User: The target is a DUF2147 domain-containing protein from Cyclobacterium.

Target sequence: MNLRQTQWLTKTVTLFFVSILTAFSFRAHAQIEGQWKDTEKGITIFIYEQEGKYFGRLISSEDAEQNKQIQENGKIVLLRDFEKKSDTKFCCGTIFQPKAKRTLDATLYLEDDKTLKINASYGFFSGTKYWKRL

Starting minibinder: EEEEDFSEEDIEKFLKKVKKVISLVGKVIFKKPSKKLRKKIIKSLEKKRKKLYRLPASKKYKKTIIKLIESIDFAIDELKDQQ

This is the structural model for those sequences.
Amino acid sequence: MNLRQTQWLTKTVTLFFVSILTAFSFRAHAQIEGQWKDTEKGITIFIYEQEGKYFGRLISSEDAEQNKQIQENGKIVLLRDFEKKSDTKFCCGTIFQPKAKRTLDATLYLEDDKTLKINASYGFFSGTKYWKRL
Amino acid sequence: EEEEDFSEEDIEKFLKKVKKVISLVGKVIFKKPSKKLRKKIIKSLEKKRKKLYRLPASKKYKKTIIKLIESIDFAIDELKDQQ
């Protein structure tokens, strides 16, 4: 076995590992689950799947009083019953606003791996909000 | 007493105006409007809500008036929460 043959095989194995790494990066792009920050309200929402639908739990807030309520009240579910329509679109769910005791209709869009677009409506109102992945 | 009656034409024109204002607010409400703009929008919405409460609660317009008030209440609460 000569040295040139060994070096050639090493280069081939290195290229193979690089190809696998790029494939894994691409595969991770389109997941909605995880932690998302609403920077306007200063809250963090954990999105998870349960029984074929998607939910979002309030897990922390920049407001100390609200953080105390989260720890005392346990599961505060703000996003409910979203249905996956594609890798990037989750429709037909609701957002609960606890202060106002309102339920909004909503659709969620993964614009990229770090940006969640939220279209919400209530009455005649409709509007768009963006959350960032943590 | 001012005026008059609120004719059906006047009521429909005002409700259409309020719907348009709500639509415009929806385009900017979550794009971090300035403090000055938020106050201006809230003031405008409160004025329209006050007039909605004065409209006749006829069967024809009742559901629309209620939905407009709910939409205004939502927008005002959201803008105040951003302060």
């Amino acid at each position: 076995m000569n040295l040139r043959q060994t070096q050639w095989l090493t280069k081939t194995v290195t290229l193979f590992f690089v190809s696998i790494l790029t494939a894994f990066s691409f595969r991770a792009h389109a997941q909605i689950e995880g932690q998302w920050k609403d920077t306007e309200k200063g809250i963090t929402i954990f999105i998870y799947e349960q029984e074929g639908k998607y939910f979002g739990r309030l897990i922390s807030s920049e407001d100390a009083e609200q953080n105390k309520q989260i720890q005392e009240n346990g599961k505060i579910v703000l996003l409910r019953d979203f249905e996956k329509k594609s890798d990037t679109k989750f429709c037909c769910g609701t957002i609960f606003q606890p202060k106002a005791k309102r339920t909004l209709d909503a659709t969620l869009y993964l614009e990229d791996d770090k940006t969640l677009k939220i279209n919400a409506s209530y009455g005649f109102f409709s509007g768009t909000k963006y959350w960032k992945r943590l | 007493e001012e005026e008059e009656d609120f004719s059906e034409e006047d009521i429909e024109k005002f409700l259409k105006k309020v719907k348009k204002v709500i639509s415009l607010v929806g385009k900017v409400i979550f794009k971090k409007p300035s403090k000055k703009l938020r106050k201006k929008i809230i003031k405008s919405l409160e004025k329209k809500r006050k007039k909605l409460y004065r409209l006749p609660a006829s069967k024809k317009y009742k559901k629309t008036i209620i939905k407009l008030i709910e939409s205004i209440d939502f927008a005002i609460d959201e803008l105040k929460d951003q302060q």

Reply: The structures and binding effects here are computed predictions, so experiments might show something different.

User: What happens with aspartate in place of the binder's Phe74?

Reply: Phe74, on helix 3, lies against the target's Gln97, Arg102, Leu104, Tyr122 and Phe125. Predicted affinity is far lower than for the starting design. The mutant cannot be placed reliably, probably because a small, charged group cannot replace a broad, nonpolar ring.

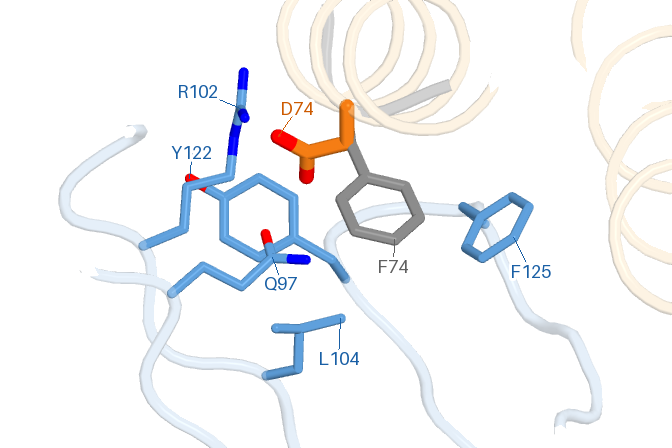
Aspartate (orange) in place of Phe74 (gray), overlaid on the earlier pose, with target Gln97, Arg102, Leu104, Tyr122 and Phe125 (blue). These views use one predicted model apiece and draw its polar contacts as dashes; only those that persist from model to model count as bonds in the text.

User: And aspartate in place of Glu70?

Reply: This helix 3 glutamate only grazes the target's Tyr122. Predicted affinity is higher, making this the best design so far. Aspartate also just brushes Tyr122, while the binder's Glu78 gains a hydrogen bond to target Gln97, so the benefit may be indirect.

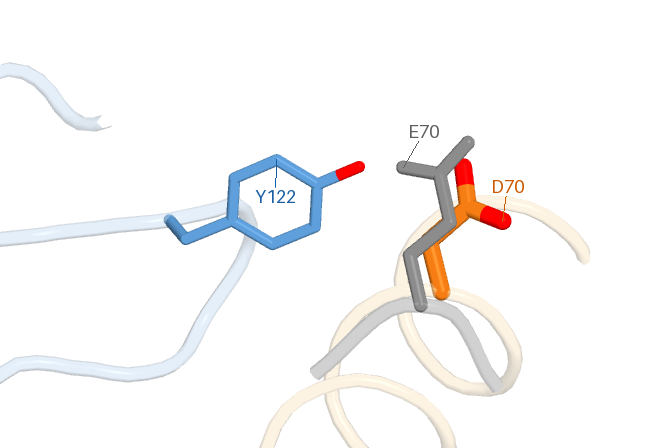
Aspartate in place of Glu70, with target Tyr122.

User: What about isoleucine in place of Phe74?

Reply: The ring now rests on the target's Arg102, Leu104, Tyr122 and Phe125. The edit is predicted to be very damaging and is dropped. No dependable binding arrangement emerges, suggesting that hydrophobicity without the ring's size and flatness is insufficient.

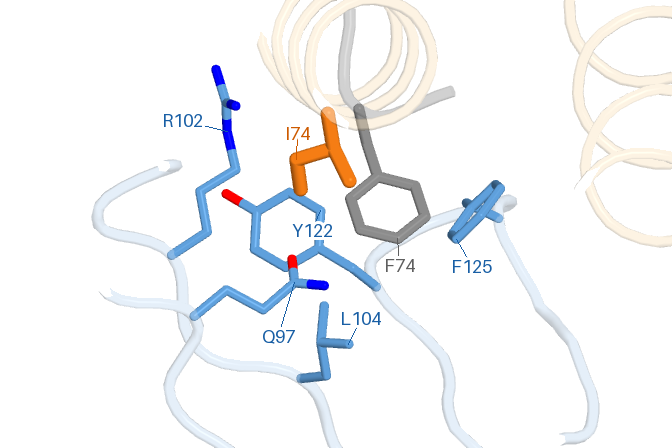
Isoleucine in place of Phe74, with target Gln97, Arg102, Leu104, Tyr122 and Phe125.

User: How does isoleucine in place of Lys19 fare?

Reply: Lys19, on helix 1, leans against the target's Phe124. The edit is predicted to be advantageous and is carried forward. Isoleucine keeps that contact, and the binder's Ser71 gains a hydrogen bond to the backbone of target Tyr122. A wholly nonpolar side chain probably suits the Phe124 ring better.

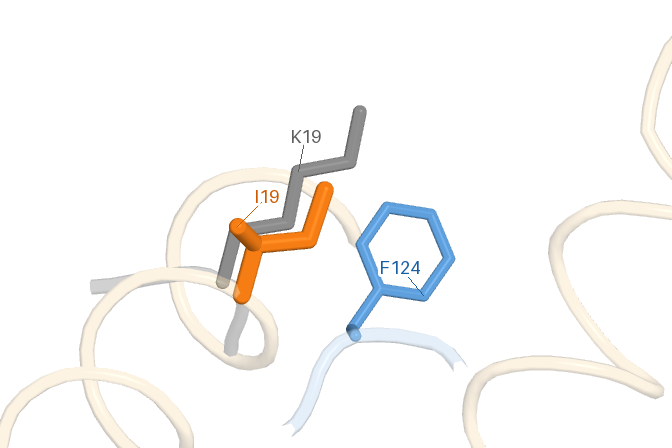
Isoleucine in place of Lys19, with target Phe124.

User: And leucine in place of Thr64?

Reply: Thr64 meets the same target Phe124 from helix 3. Predicted affinity is lower, so threonine stays. Leucine still touches the ring, but packing is lost between binder Lys67 and target Gly123, and between binder Ser71 and Phe124. The extra bulk may nudge the helix out of position.

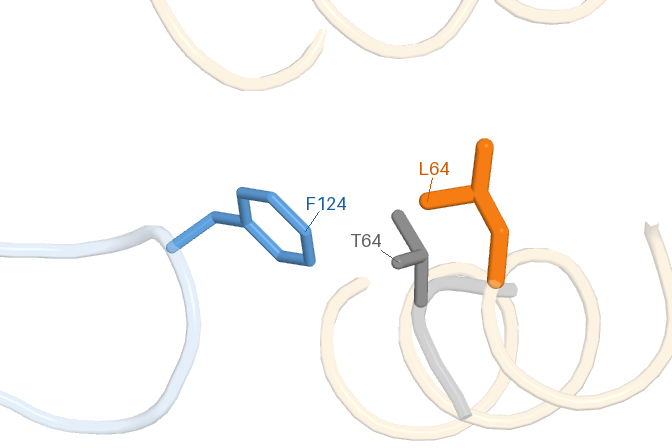
Leucine in place of Thr64, with target Phe124.

User: What does aspartate in place of Ser71 do?

Reply: Ser71, on helix 3, hydrogen-bonds to the target backbone at Tyr122 and Phe124 and nestles against Phe124. This mutant has far lower predicted affinity and is set aside. Its placement is uncertain; a larger, charged group probably fits poorly so close to the backbone.

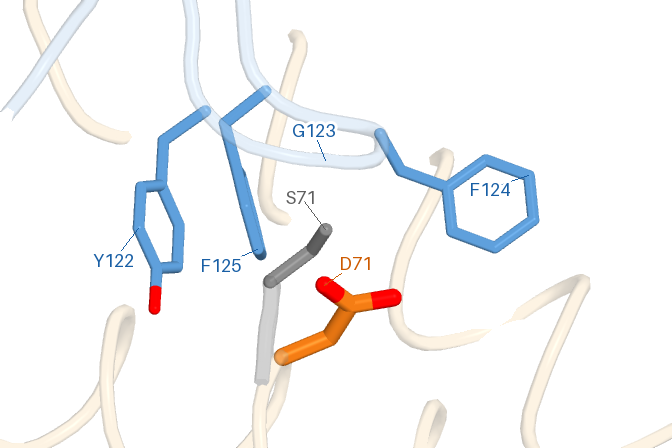
Aspartate in place of Ser71, with target Tyr122, Gly123, Phe124 and Phe125.

User: What about alanine in place of Phe30?

Reply: From a binder loop, Phe30 spans the target's Phe125, Gly127, Thr128 and Lys129. The edit is predicted to be damaging and is not kept. Alanine reaches only Thr128. Although binder Ala75 picks up Phe125, binder Lys32 leaves target Glu40, and salt bridges from Glu78 to target Lys41 and Asp81 to target Lys99 disappear. The ring likely steadies the wider interface.

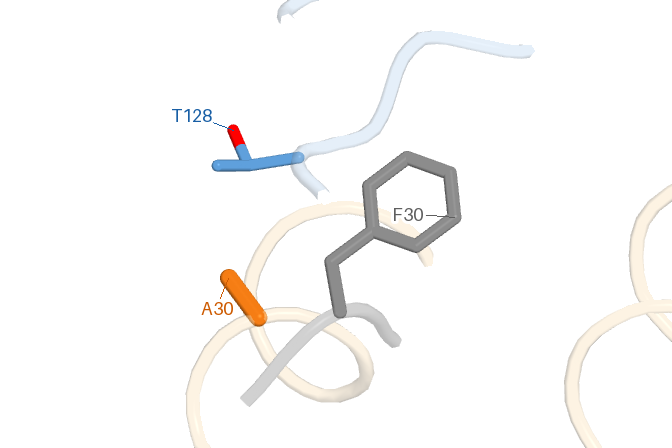
Alanine in place of Phe30, with the old binder overlaid on the new pose and target Thr128 drawn.

User: And threonine in place of Ser71?

Reply: Serine bonds to the target backbone at Tyr122 and Phe124 and sits against Phe124. Predicted affinity is about the same, so serine stays. Threonine keeps both Phe124 interactions and reaches target Phe125 but lacks the Tyr122 bond, so gain and loss may cancel.

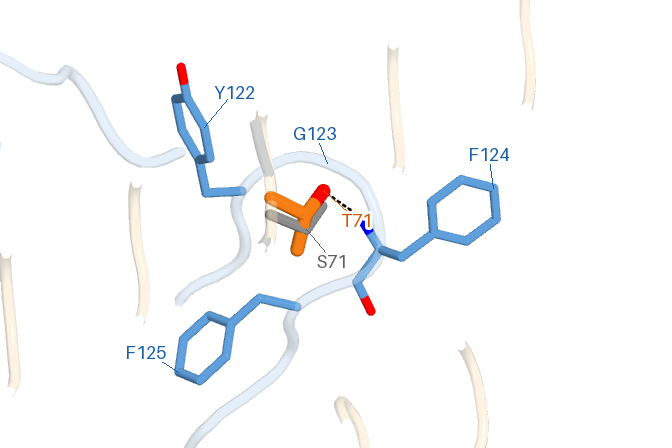
Threonine in place of Ser71, with target Tyr122, Gly123, Phe124 and Phe125.

User: How about asparagine in place of Glu78?

Reply: Glu78, on helix 3, forms a salt bridge with target Lys41 and a hydrogen bond with Gln97, though it lies near the target's similarly charged Glu40. Predicted affinity is much lower, and the edit is dropped. Asparagine scarcely reaches Lys41 or Gln97, presumably lacking both length and charge. A new salt bridge from binder Asp70 to target Arg102 does not appear to compensate.

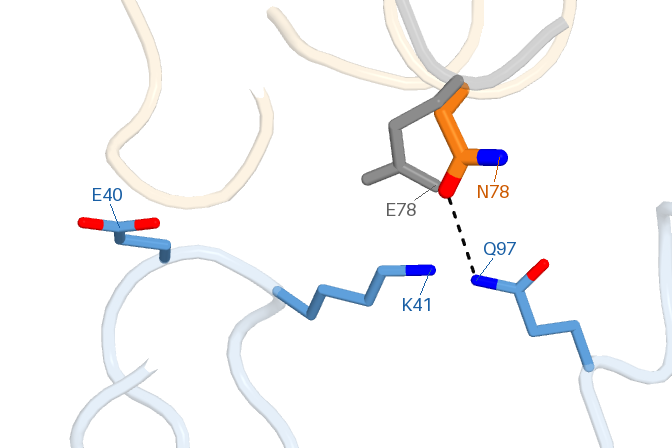
Asparagine in place of Glu78, with target Glu40, Lys41 and Gln97.

User: And glutamine in place of Glu78?

Reply: Glutamate's partners are again the target's Lys41 and Gln97. This too is predicted to be very damaging, so glutamate remains. Glutamine keeps the Gln97 bond but cannot form the salt bridge. Binder Thr64 and Lys67 also lose contact with target Phe124 and Gly123 respectively, and Ser71 loses its bond to target Tyr122. Since length is preserved, the negative charge seems to be what matters.

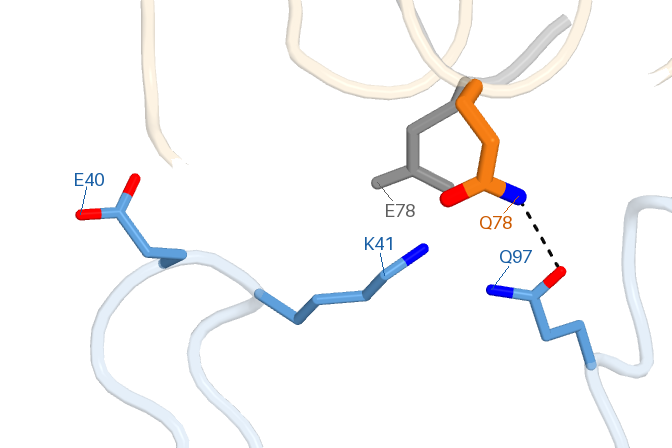
Glutamine in place of Glu78, with target Glu40, Lys41 and Gln97.

User: What happens with tyrosine in place of Gln82?

Reply: Gln82, in the binder's tail, hydrogen-bonds to target Glu40. Predicted affinity is higher, and this becomes the best design so far. Tyrosine lies against Glu40 and neighboring Lys41, probably offering them a broader surface. Binder Phe74 also regains target Gln97, while Ser71 loses its bond to the target's Tyr122 backbone.

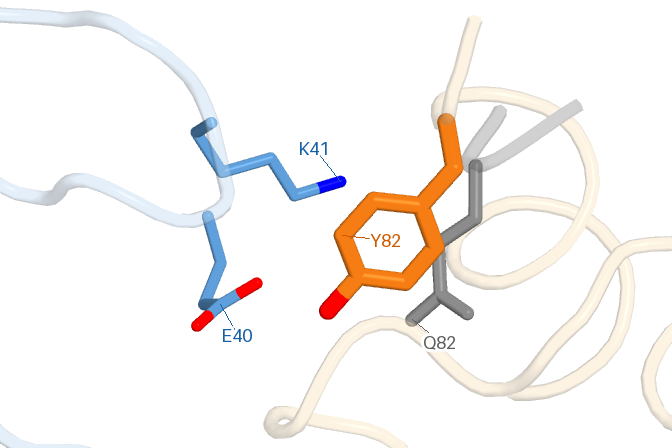
Tyrosine in place of Gln82, with target Glu40 and Lys41.

User: What does threonine in place of Ser71 do in this design?

Reply: Serine now engages only target Phe124, through packing and a backbone hydrogen bond. Here the edit is predicted to be advantageous and is kept. Threonine preserves both interactions and adds target Phe125. With no Tyr122 bond left to lose, its extra methyl group may now be a net gain.

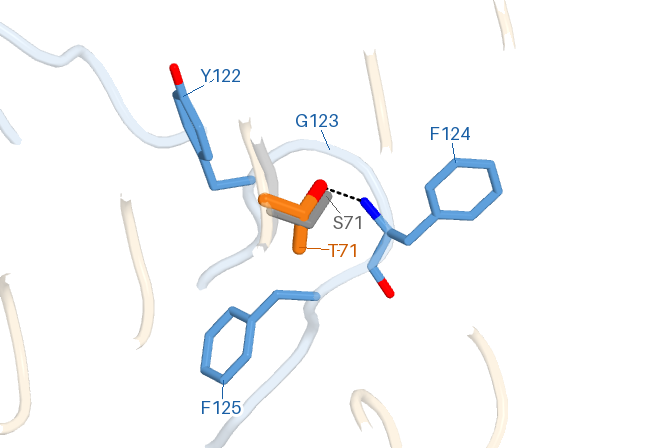
Threonine in place of Ser71, with target Tyr122, Gly123, Phe124 and Phe125.

User: And alanine in place of the binder's Lys40?

Reply: This helix 2 lysine has no lasting contact with the target. The edit is predicted to be tolerated, without gain, and is not kept. Alanine makes no consistent contact either, which likely explains the result.

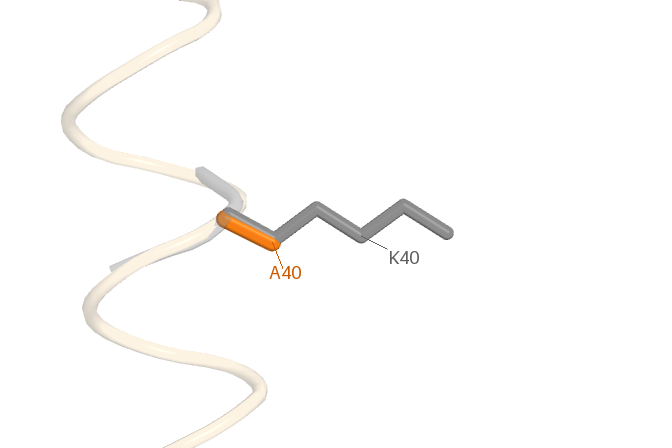
Alanine in place of Lys40, with no target residue near enough to draw.

User: What about valine in place of Phe74?

Reply: The ring touches the target's Gln97, Arg102, Leu104, Tyr122 and Phe125. Predicted affinity is far lower than for the best design so far, which stands. Valine retains only Arg102 and Tyr122. Binder Asp77 gains target Ala100, but Thr64 loses target Phe124. Like aspartate and isoleucine, valine seems unable to fill this site.

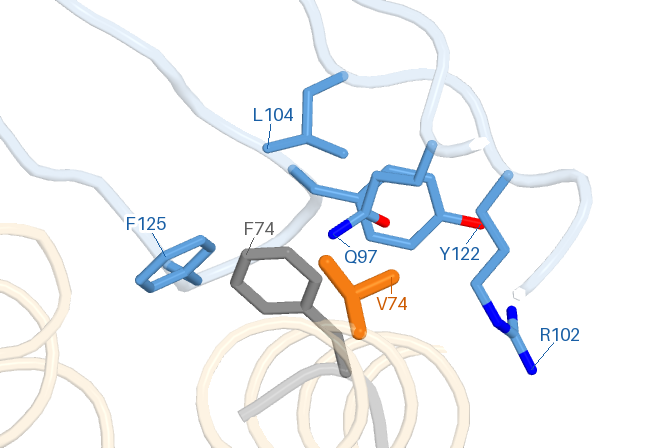
Valine in place of Phe74, with target Gln97, Arg102, Leu104, Tyr122 and Phe125.

User: How does arginine in place of Lys62 fare?

Reply: Lys62, on helix 3, has no regular partner on the target. Predicted affinity is essentially unchanged, so lysine stays. Arginine finds no partner either and carries the same charge, so the target probably sees little difference.

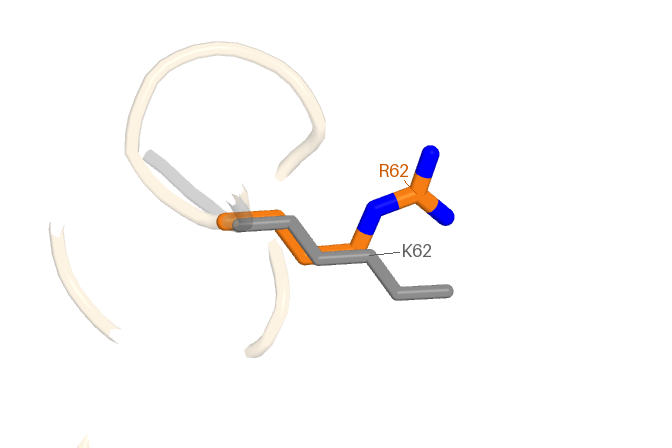
Arginine in place of Lys62, with no target residue close enough to show.

User: And arginine in place of Lys51?

Reply: Lys51, on helix 2, does not consistently touch the target. The edit is predicted to be neutral and is not carried forward. Arginine likewise forms no stable contact, suggesting that this position contributes little to the interface.

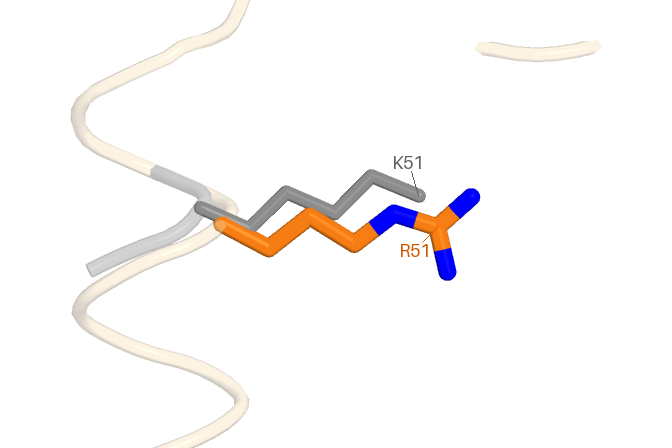
Arginine in place of Lys51, with no target residue within drawing range.

User: Which design is best overall?

Reply: It combines isoleucine in place of Lys19, aspartate in place of Glu70, threonine in place of Ser71 and tyrosine in place of Gln82. Its predicted affinity is far higher than at the start, and its interface is modelled with confidence.

Final sequence: EEEEDFSEEDIEKFLKKVIKVISLVGKVIFKKPSKKLRKKIIKSLEKKRKKLYRLPASKKYKKTIIKLIDTIDFAIDELKDYQ

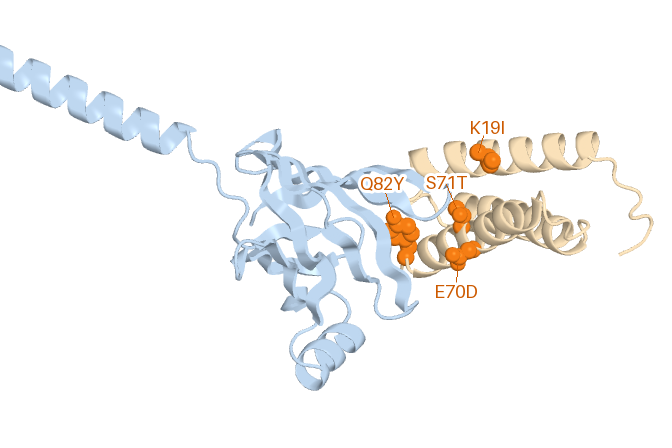
The final complex, with the target pale blue, the binder pale orange and side chains that differ from the start as orange spheres.

User: What does this target want from a binder?

Reply: The predictions favor aromatic rings at binder positions 74 and 30: Phe74 among the target's Gln97, Arg102, Leu104, Tyr122 and Phe125, and Phe30 along the strand from Phe125 to Lys129. Around target Phe124 and Phe125, they favor nonpolar packing from Ile19, alongside the untested Ile22, Ile29 and Leu68. Position 71 does best with a small hydroxyl side chain that bonds to the Phe124 backbone, and Asp70 ends up hydrogen-bonded to target Tyr122.

At the polar edge, they favor negatively charged Glu78 facing target Lys41, and Tyr82 covering target Glu40 and Lys41. Binder Asp77 pairs with target Arg102, and Asp81 with target Lys41 and Lys99, though neither is tested by an edit.

The predictions argue against smaller, nonaromatic residues at 30 or 74, aspartate at 71, neutral amides at 78 and leucine at 64. The edits at 40, 51 and 62, outside the interface, make little predicted difference.